# A nanobody against a helix of a Methanobacterium DUF1292 protein

The target is a DUF1292 domain-containing protein from Methanobacterium, possibly a single domain of it, and the binder is a 116-residue nanobody. All structures and outcomes described here are computed predictions, not laboratory measurements.

Target sequence: MDKDEFVEQISKGQENVVGVEFDENEVDVVYDVTDPDTGEYDPLVVIDTANMAHEHKINGKLLSLNFFEDGDLRCARLCLNIDILNDDDLLL

Starting design: QLQLVESGGGLVQAGGSLRLSCTASGSARYMGWFRQGPGKEREFVAVIDLKYSNTYYVDSVKGRFTISRDNAKNTLYLQMNSLKSEDTAVYYCAAAFSAEDGFKYWGKGTRVTVSS

The predicted pose of the binder on its target:
């Protein structure tokens, strides 16, 4: 699966993806995890993101997961090793 | 539909501990605790993903509160340690089947009063 297919697949399955950055063998996927009603972290979206990171950790693909603020947004950055791209990498 | 019944609330001195329980009539994907203090809006406290056992807490309770579950009894717990007066609230158990739908199922609440 090439990079354009990866971006299309992950964006199709996850509406809260706001960015995808590739650097050699790594990909950073940035998620909006803001609760639109409160402006804070949405607890269900945060825990879903952590679950996805856990699945990648078990498969040896996870490099990091970090939560951060970007203005009014609450964001998560998931950094993965892209040498092992497949359908499991793209699905929640 | 899914029914949630809280118990374990009561009066406790500051610095004390209390364990809340929530019994569910069926399965859910996520279960959690919210609270509403006097004159305040309901706020998130803790959530557990029942599939993966991952947890998430509001900052004000991190290190003091622990969410856990007993799969065999369909029961969710909230262990509350080092209680402060600001923890005084009605505590609600809540459940969700997806992040998209959010928390749709709520208990009637159990009152916790932390005295100085």
């Amino acid at each position: 699966m090439d990079k354009d297919e990866f971006v299309e697949q992950i964006s199709k399955g996850q509406e809260n993806v706001v960015g995808v950055e590739f650097d050699e063998n790594e990909v950073d996927v940035v998620y909006d995890v803001t609760d639109p009603d409160t402006g804070e972290y949405d607890p269900l979206v945060v825990i879903d993101t952590a679950n996805m990171a856990h699945e990648h950790k078990i498969n040896g693909k996870l490099l990091s997961l970090n939560f951060f603020e970007d203005g009014d947004l609450r964001c998560a950055r998931l950094c993965l090793n892209i040498d092992i791209l497949n359908d499991d990498d793209l699905l929640l | 539909q899914l029914q949630l019944v809280e118990s374990g609330g009561g009066l406790v001195q500051a610095g004390g501990s209390l364990r809340l329980s929530c019994t569910a009539s069926g399965s859910a994907r996520y279960m959690g605790w919210f609270r509403q203090g006097p004159g305040k809006e309901r706020e998130f406290v803790a959530v557990i993903d029942l599939k993966y056992s991952n947890t998430y807490y509001v900052d004000s309770v991190k290190g003091r509160f622990t969410i856990s579950r007993d799969n065999a009894k369909n029961t969710l717990y909230l262990q509350m340690n080092s209680l402060k007066s600001e923890d005084t609230a009605v505590y609600y158990c809540a459940a969700a089947f997806s992040a998209e739908d959010g928390f749709k199922y709520w208990g009637k609440g159990t009152r916790v009063t932390v005295s100085s």

Residues are numbered sequentially along each chain, without an antibody numbering scheme. Those of the target are always identified as such, and all others belong to the binder.

The starting design lies along a helical stretch of the target. At its nonpolar end, F44 meets target P43, Y56 covers target P43 and V46, and A99 and F103 rest on target L44. Y30 spans target L44 and I47 and hydrogen-bonds to target D48. Further along, Y52 lies against target N51, while D49 and N54 each touch target I47 and hydrogen-bond to target N51. D49 also sits near the like charge of target D48. This design is the first parent sequence, and any variant that improves on the parent takes its place.

## 1. R29M, N54T and A99P

Together, R29M, N54T and A99P are expected to enhance affinity. P99 keeps alanine's contact with target L44 and also reaches target D48. T54 retains the contact with target I47 and the hydrogen bond to target N51. R29 only grazes target D48 and N51, and M29 has no lasting partner.

Elsewhere, Y52, Y56 and A96 gain contacts with target H54, I47 and L44 respectively, and D49 no longer lies near target D48. Broader packing and less repulsion may explain the gain, though no single replacement can be credited. This variant becomes the parent sequence.

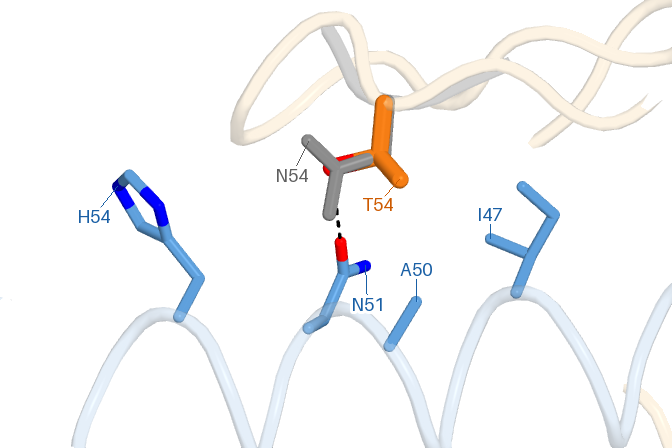
N54T beside target I47, A50, N51 and H54, with the old side chain in gray, the new one in orange and target residues in blue. Throughout, dashed lines are the polar contacts of just the one model drawn; the text goes by what most predictions agree on, which may be fewer bonds.

## 2. T54N and D101E

With T54N and D101E, predicted affinity is higher. The restored asparagine keeps threonine's contacts and now also touches target A50, hydrogen-bonding to its backbone and to target H54. Y52 gains target I58, D49 shifts its packing from target I47 to N51, and Y56 leaves target I47.

Neither acid at position 101 steadily engages the target, so the likelier cause is asparagine's amide, which reaches further than a threonine hydroxyl and offers separate donor and acceptor groups. Both replacements are carried forward.

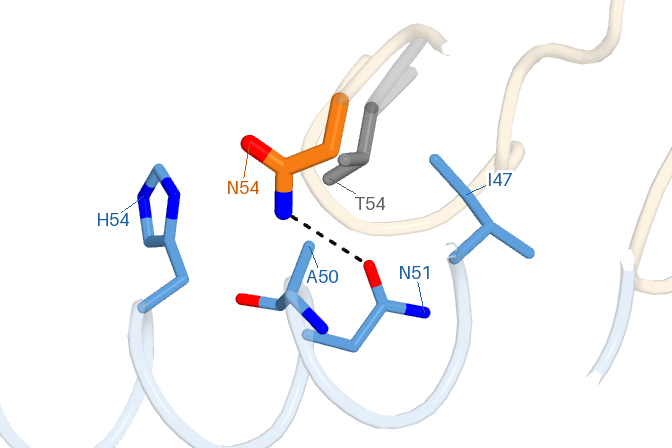
T54N with target I47, A50, N51 and H54.

## 3. D49E, Y56L and G102F

The variant with D49E, Y56L and G102F is far less likely to bind, by the model. In the parent, D49 hydrogen-bonds to target N51, Y56 covers target P43 and V46, and G102 skims target L44. The variant cannot be placed reliably, so its contacts are unknown. A longer acid, a lost ring or bulk in place of glycine could each disturb the fit. The parent stands.

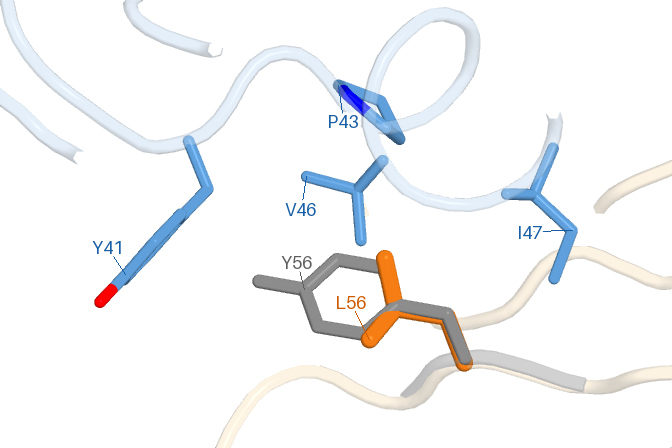
Y56L with target Y41, P43, V46 and I47.

## 4. V47M and S98I

V47M and S98I are expected to reduce affinity greatly, and neither is kept. The binder adopts a different pose, in which M47 touches target V46, I47 and A50, where valine meets only target I47. I98 loses serine's faint contact with target L44. The longer methionine may push the binder out of position, although the two replacements are not separated. More contact at one residue need not improve the whole interface.

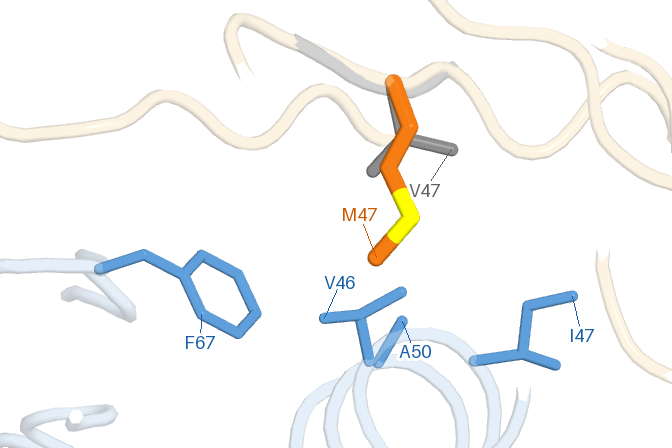
V47M with target V46, I47, A50 and F67, the old binder superimposed on the new pose.

## 5. N54S and G102R

Predicted affinity is lower with N54S and G102R. The arginine forms salt bridges with target D35 and D42, which glycine cannot do. The short serine, however, holds only target I47 and N51, giving up target A50 and H54. Y30 also loses its hydrogen bond to target D48, D49 its packing against target N51, and Y52 its contact with target I58. The losses along the helix appear to outweigh the new charge pairs, and the parent is retained.

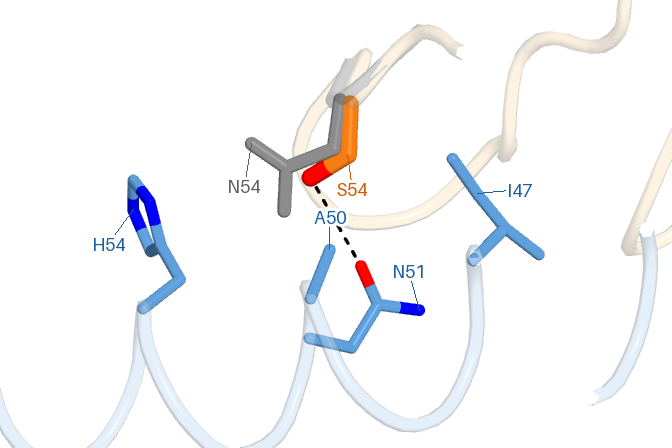
N54S with target I47, A50, N51 and H54.

## 6. D49Q and Y52H

D49Q with Y52H makes binding much less likely, by the model, and the parent stays. No dependable pose emerges. The parent's Y52 lies along target N51, H54, E55 and I58 and hydrogen-bonds to target E55, a span that the smaller histidine probably cannot match. Glutamine also changes the length and charge of a hydrogen-bond partner of target N51, so either replacement may be responsible.

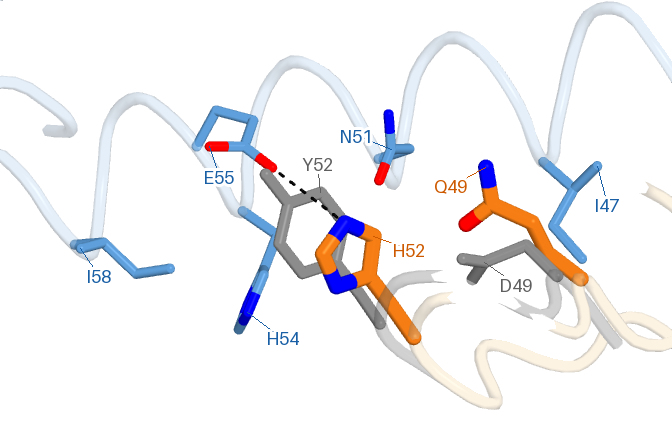
Y52H and D49Q with target I47, N51, H54, E55 and I58.

## 7. D49T and N54G

With D49T and N54G, predicted affinity falls sharply. T49 touches target I47 but lacks aspartate's hydrogen bond to target N51. G54 merely brushes target I47, and the hydrogen bonds to target A50, N51 and H54 disappear. New contacts from Y30 to target D48 and from K51 to target N51 seem a poor exchange for this polar network. The parent is unchanged.

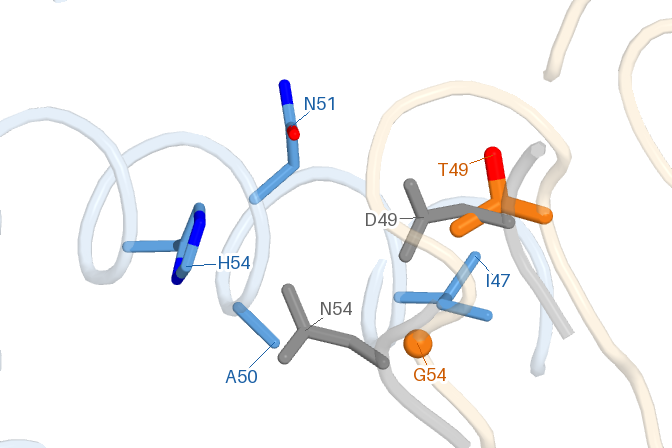
N54G and D49T with target I47, A50, N51 and H54.

## 8. N54T and E100K

The pair N54T and E100K is expected to reduce affinity and is not carried forward. Threonine keeps target I47 and N51 but loses target A50 and H54, largely reversing variant 2. D49 and Y56 return to target I47, while D49 stops packing against target N51, Y52 leaves target I58, and K51 loses its salt bridge with target E55. Position 100 has no stable contact in either form, which points to position 54, although an effect of the charge reversal remains possible.

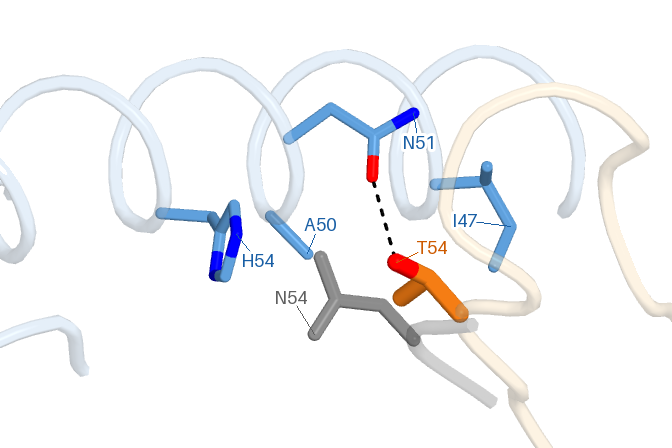
N54T with target I47, A50, N51 and H54.

## 9. V47M, T55L and F103W

Combining V47M, T55L and F103W gives a much lower predicted affinity, so the parent remains. The pose changes. Where F103 rests on target L44, W103 meets target P43 and I47 and hydrogen-bonds to the backbone of target P43. M47 touches target A50 instead of I47, and L55 loses threonine's slight contact with target I47. Both variants containing M47 shift the binder, which suggests limited room there, though the larger tryptophan may contribute.

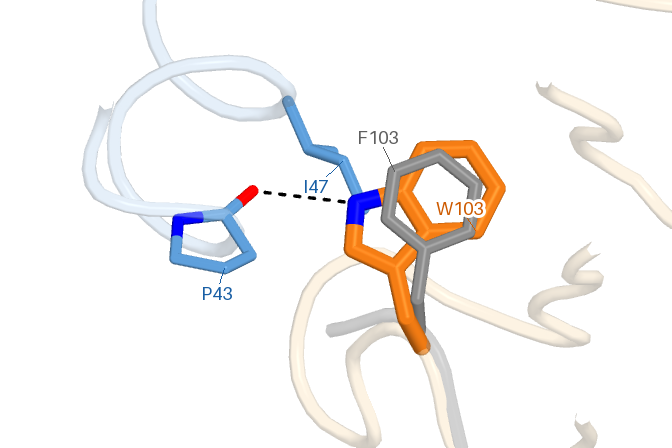
F103W with target P43 and I47, the old binder superimposed on the new pose.

## 10. Y52H, N54V and F103Y

By the model, Y52H, N54V and F103Y leave the nanobody far less likely to bind. No trustworthy placement results, so any explanation rests on the parent, which is kept. Valine cannot make the side-chain hydrogen bonds of N54, histidine shortens the reach toward target E55 and I58, and tyrosine adds a hydroxyl near nonpolar target L44.

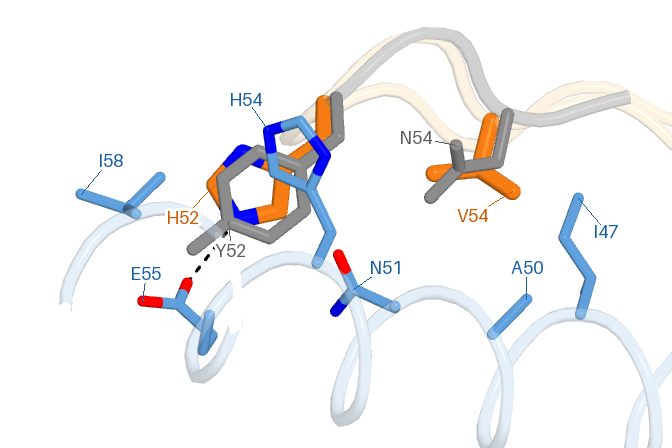
Y52H and N54V with target I47, A50, N51, H54, E55 and I58.

## 11. D49I, K51H and Y52H

D49I, K51H and Y52H are expected to reduce affinity severely. They alter three nearby contacts at once: the hydrogen bond from D49 to target N51, the salt bridge from K51 to target E55, and the packing of Y52 along the helix. Isoleucine has no polar group and histidine is mostly uncharged at neutral pH, so the polar pairings are probably lost, but the pose is too uncertain to confirm it. The parent stands.

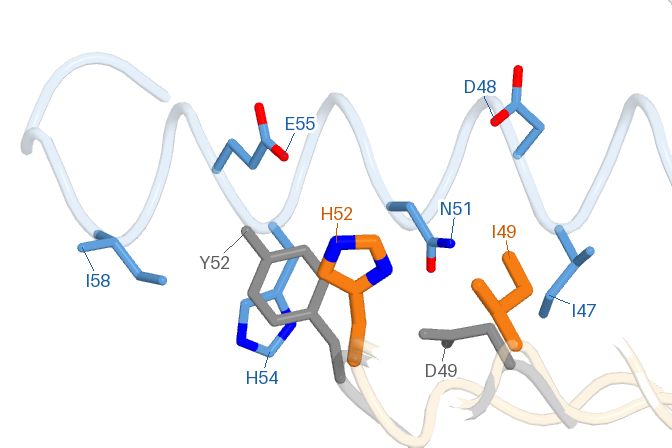
Y52H and D49I with target I47, D48, N51, H54, E55 and I58, the variant superimposed on the parent's pose.

## 12. Y56D and F103Y

Predicted affinity is far lower for Y56D with F103Y, and both are discarded. The model finds no convincing arrangement. In the parent, these rings cover target P43, V46 and L44. Aspartate would bring a small, charged group to that nonpolar surface, a plausible penalty, although the added hydroxyl at position 103 may also matter.

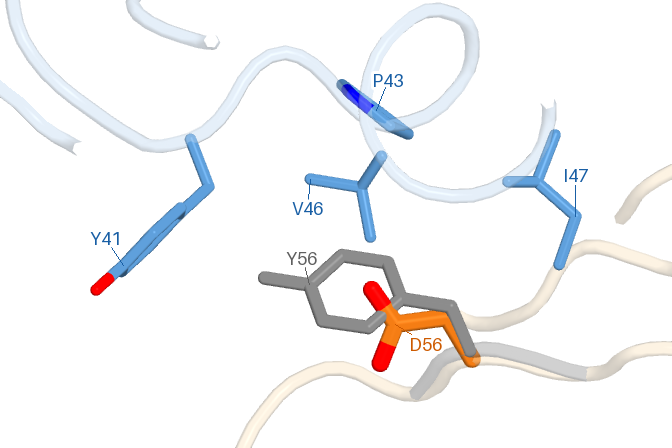
Y56D with target Y41, P43, V46 and I47, the variant superimposed on the parent's pose.

## 13. P99A and E101D

P99A and E101D leave predicted affinity essentially unchanged. Alanine touches target L44 and D48 just as proline does, position 101 still has no steady partner, and Y30 gains packing against target D48. Both positions seem tolerant of these modest changes, which supports asparagine as the source of the gain in variant 2. The parent keeps P99 and E101.

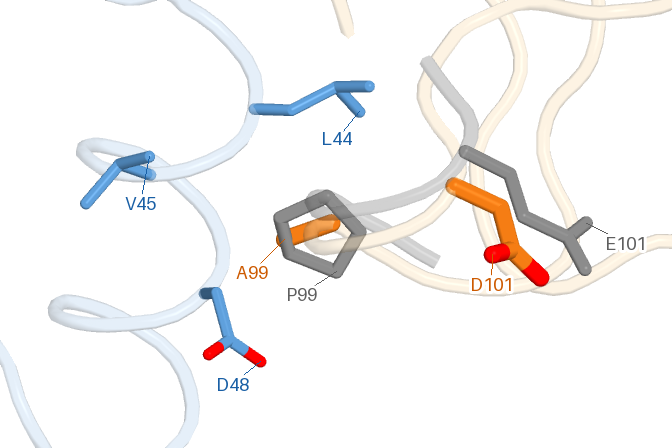
P99A and E101D with target L44, V45 and D48.

## 14. Y52N and S98I

A binder carrying Y52N and S98I is much less likely to bind, by the model, and does not replace the parent. Its position on the target is unresolved. Asparagine lacks the broad ring that Y52 lays against target N51, H54, E55 and I58. S98 hardly contacts target L44, but isoleucine there also accompanies the large loss in variant 4, so Y52N cannot take all the blame with certainty.

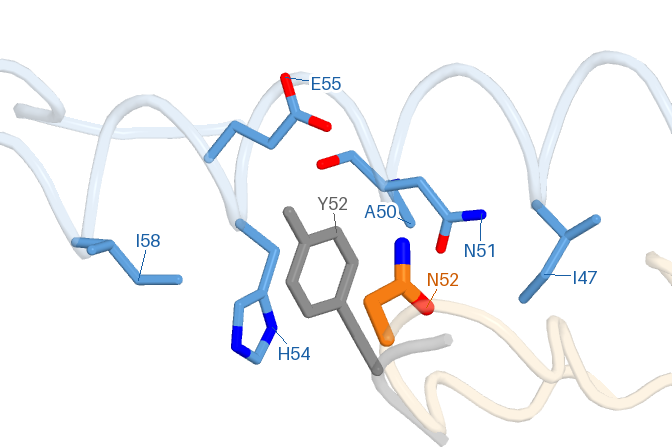
Y52N with target I47, A50, N51, H54, E55 and I58, the variant superimposed on the parent's pose.

## 15. F97L and G102R

A binder carrying F97L and G102R is more likely to bind, by the model. Where glycine only skims target L44, arginine lies against it and forms a salt bridge with target D42, in the loop before the helix. Its hydrocarbon stem and charged tip suit these adjacent nonpolar and acidic residues. Y30 gains packing against target D48, while N54 loses its hydrogen bond to target N51 and P99 leaves target L44.

Position 97 makes no steady contact before or after, though it could act indirectly. The result suggests that serine is the liability in variant 5, which also contains R102. Both replacements enter the parent sequence.

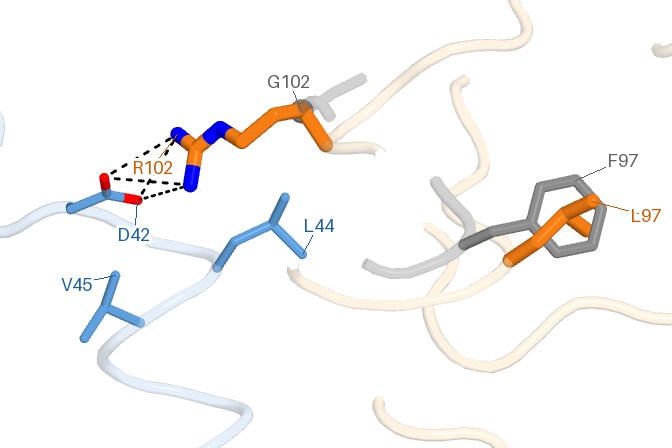
G102R and F97L with target D42, L44 and V45.

## 16. Y30F, T55R and R102Y

With Y30F, T55R and R102Y, predicted affinity drops steeply, and the parent is retained. No reliable pose is available. Phenylalanine lacks the hydroxyl with which Y30 can hydrogen-bond to target D48, and tyrosine cannot replace the salt bridge from R102 to target D42. Arginine also adds bulk and charge where T55 grazes target I47. Any of these could contribute.

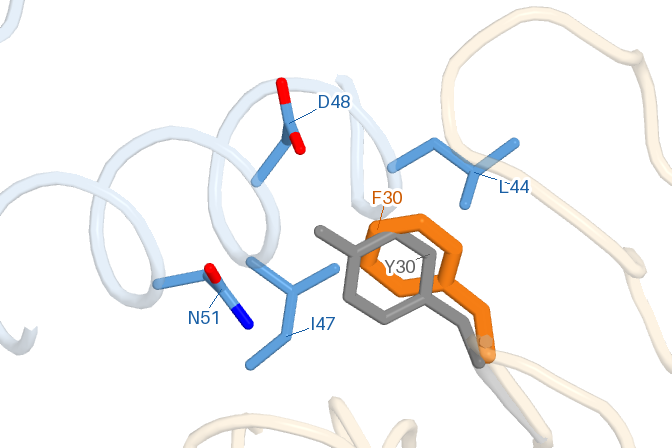
Y30F with target L44, I47, D48 and N51, the variant superimposed on the parent's pose.

## 17. Y30N and D49F

Y30N and D49F are expected to reduce affinity greatly, and the parent stays. The model cannot settle on a placement. Asparagine removes the ring that covers target L44, I47 and D48. D49 only lightly touches target I47 and N51 in this parent, but a bulky phenylalanine there may crowd the interface.

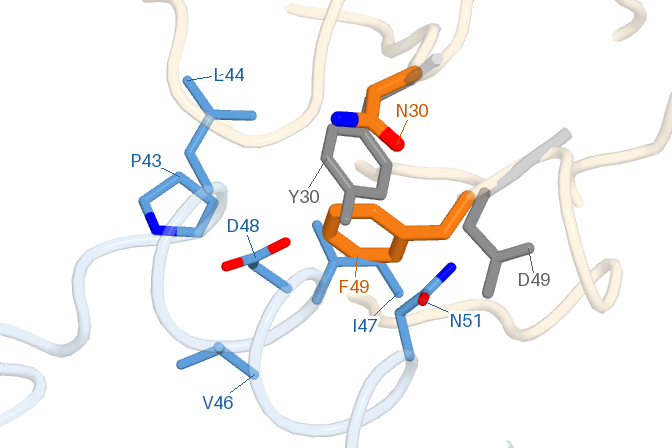
Y30N and D49F with target P43, L44, V46, I47, D48 and N51, the variant superimposed on the parent's pose.

## The resulting design

The best design is variant 15, which differs from the start by R29M, F97L, A99P, D101E and G102R. Its predicted affinity is far higher than that of the starting design, and its interface is modelled with moderate confidence.

Final sequence: QLQLVESGGGLVQAGGSLRLSCTASGSAMYMGWFRQGPGKEREFVAVIDLKYSNTYYVDSVKGRFTISRDNAKNTLYLQMNSLKSEDTAVYYCAAALSPEERFKYWGKGTRVTVSS

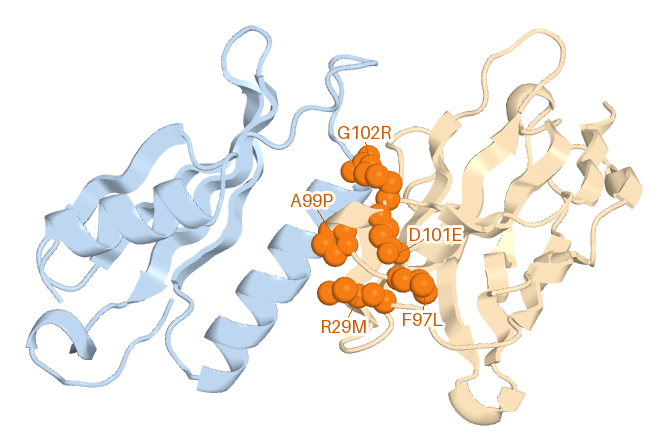
The final complex, with the target in pale blue, the binder in pale orange and side chains that differ from the start as orange spheres.

## What the target wants from a binder

The predictions favor nonpolar cover over target P43, L44, V46 and I47, supplied by the rings of Y30, F44, Y56 and F103 and the small side chains of V47 and A96. Further along the helix, they favor tyrosine at position 52, spanning target N51 to I58, and asparagine at position 54, reaching target A50 and H54. The target's acids are best met by complementary partners: R102 for target D42, Y30 for target D48, and K51 and Y52 for target E55. Position 99 accepts alanine or proline, and position 101 either acid.

The predictions disfavor variants that replace Y30, D49, Y52, Y56 or F103, or that enlarge V47 or S98. Shorter side chains at position 54 generally fare worse too, although threonine appears in one improved variant. Because every variant combines replacements, these preferences are inferred from patterns across variants and are not isolated effects.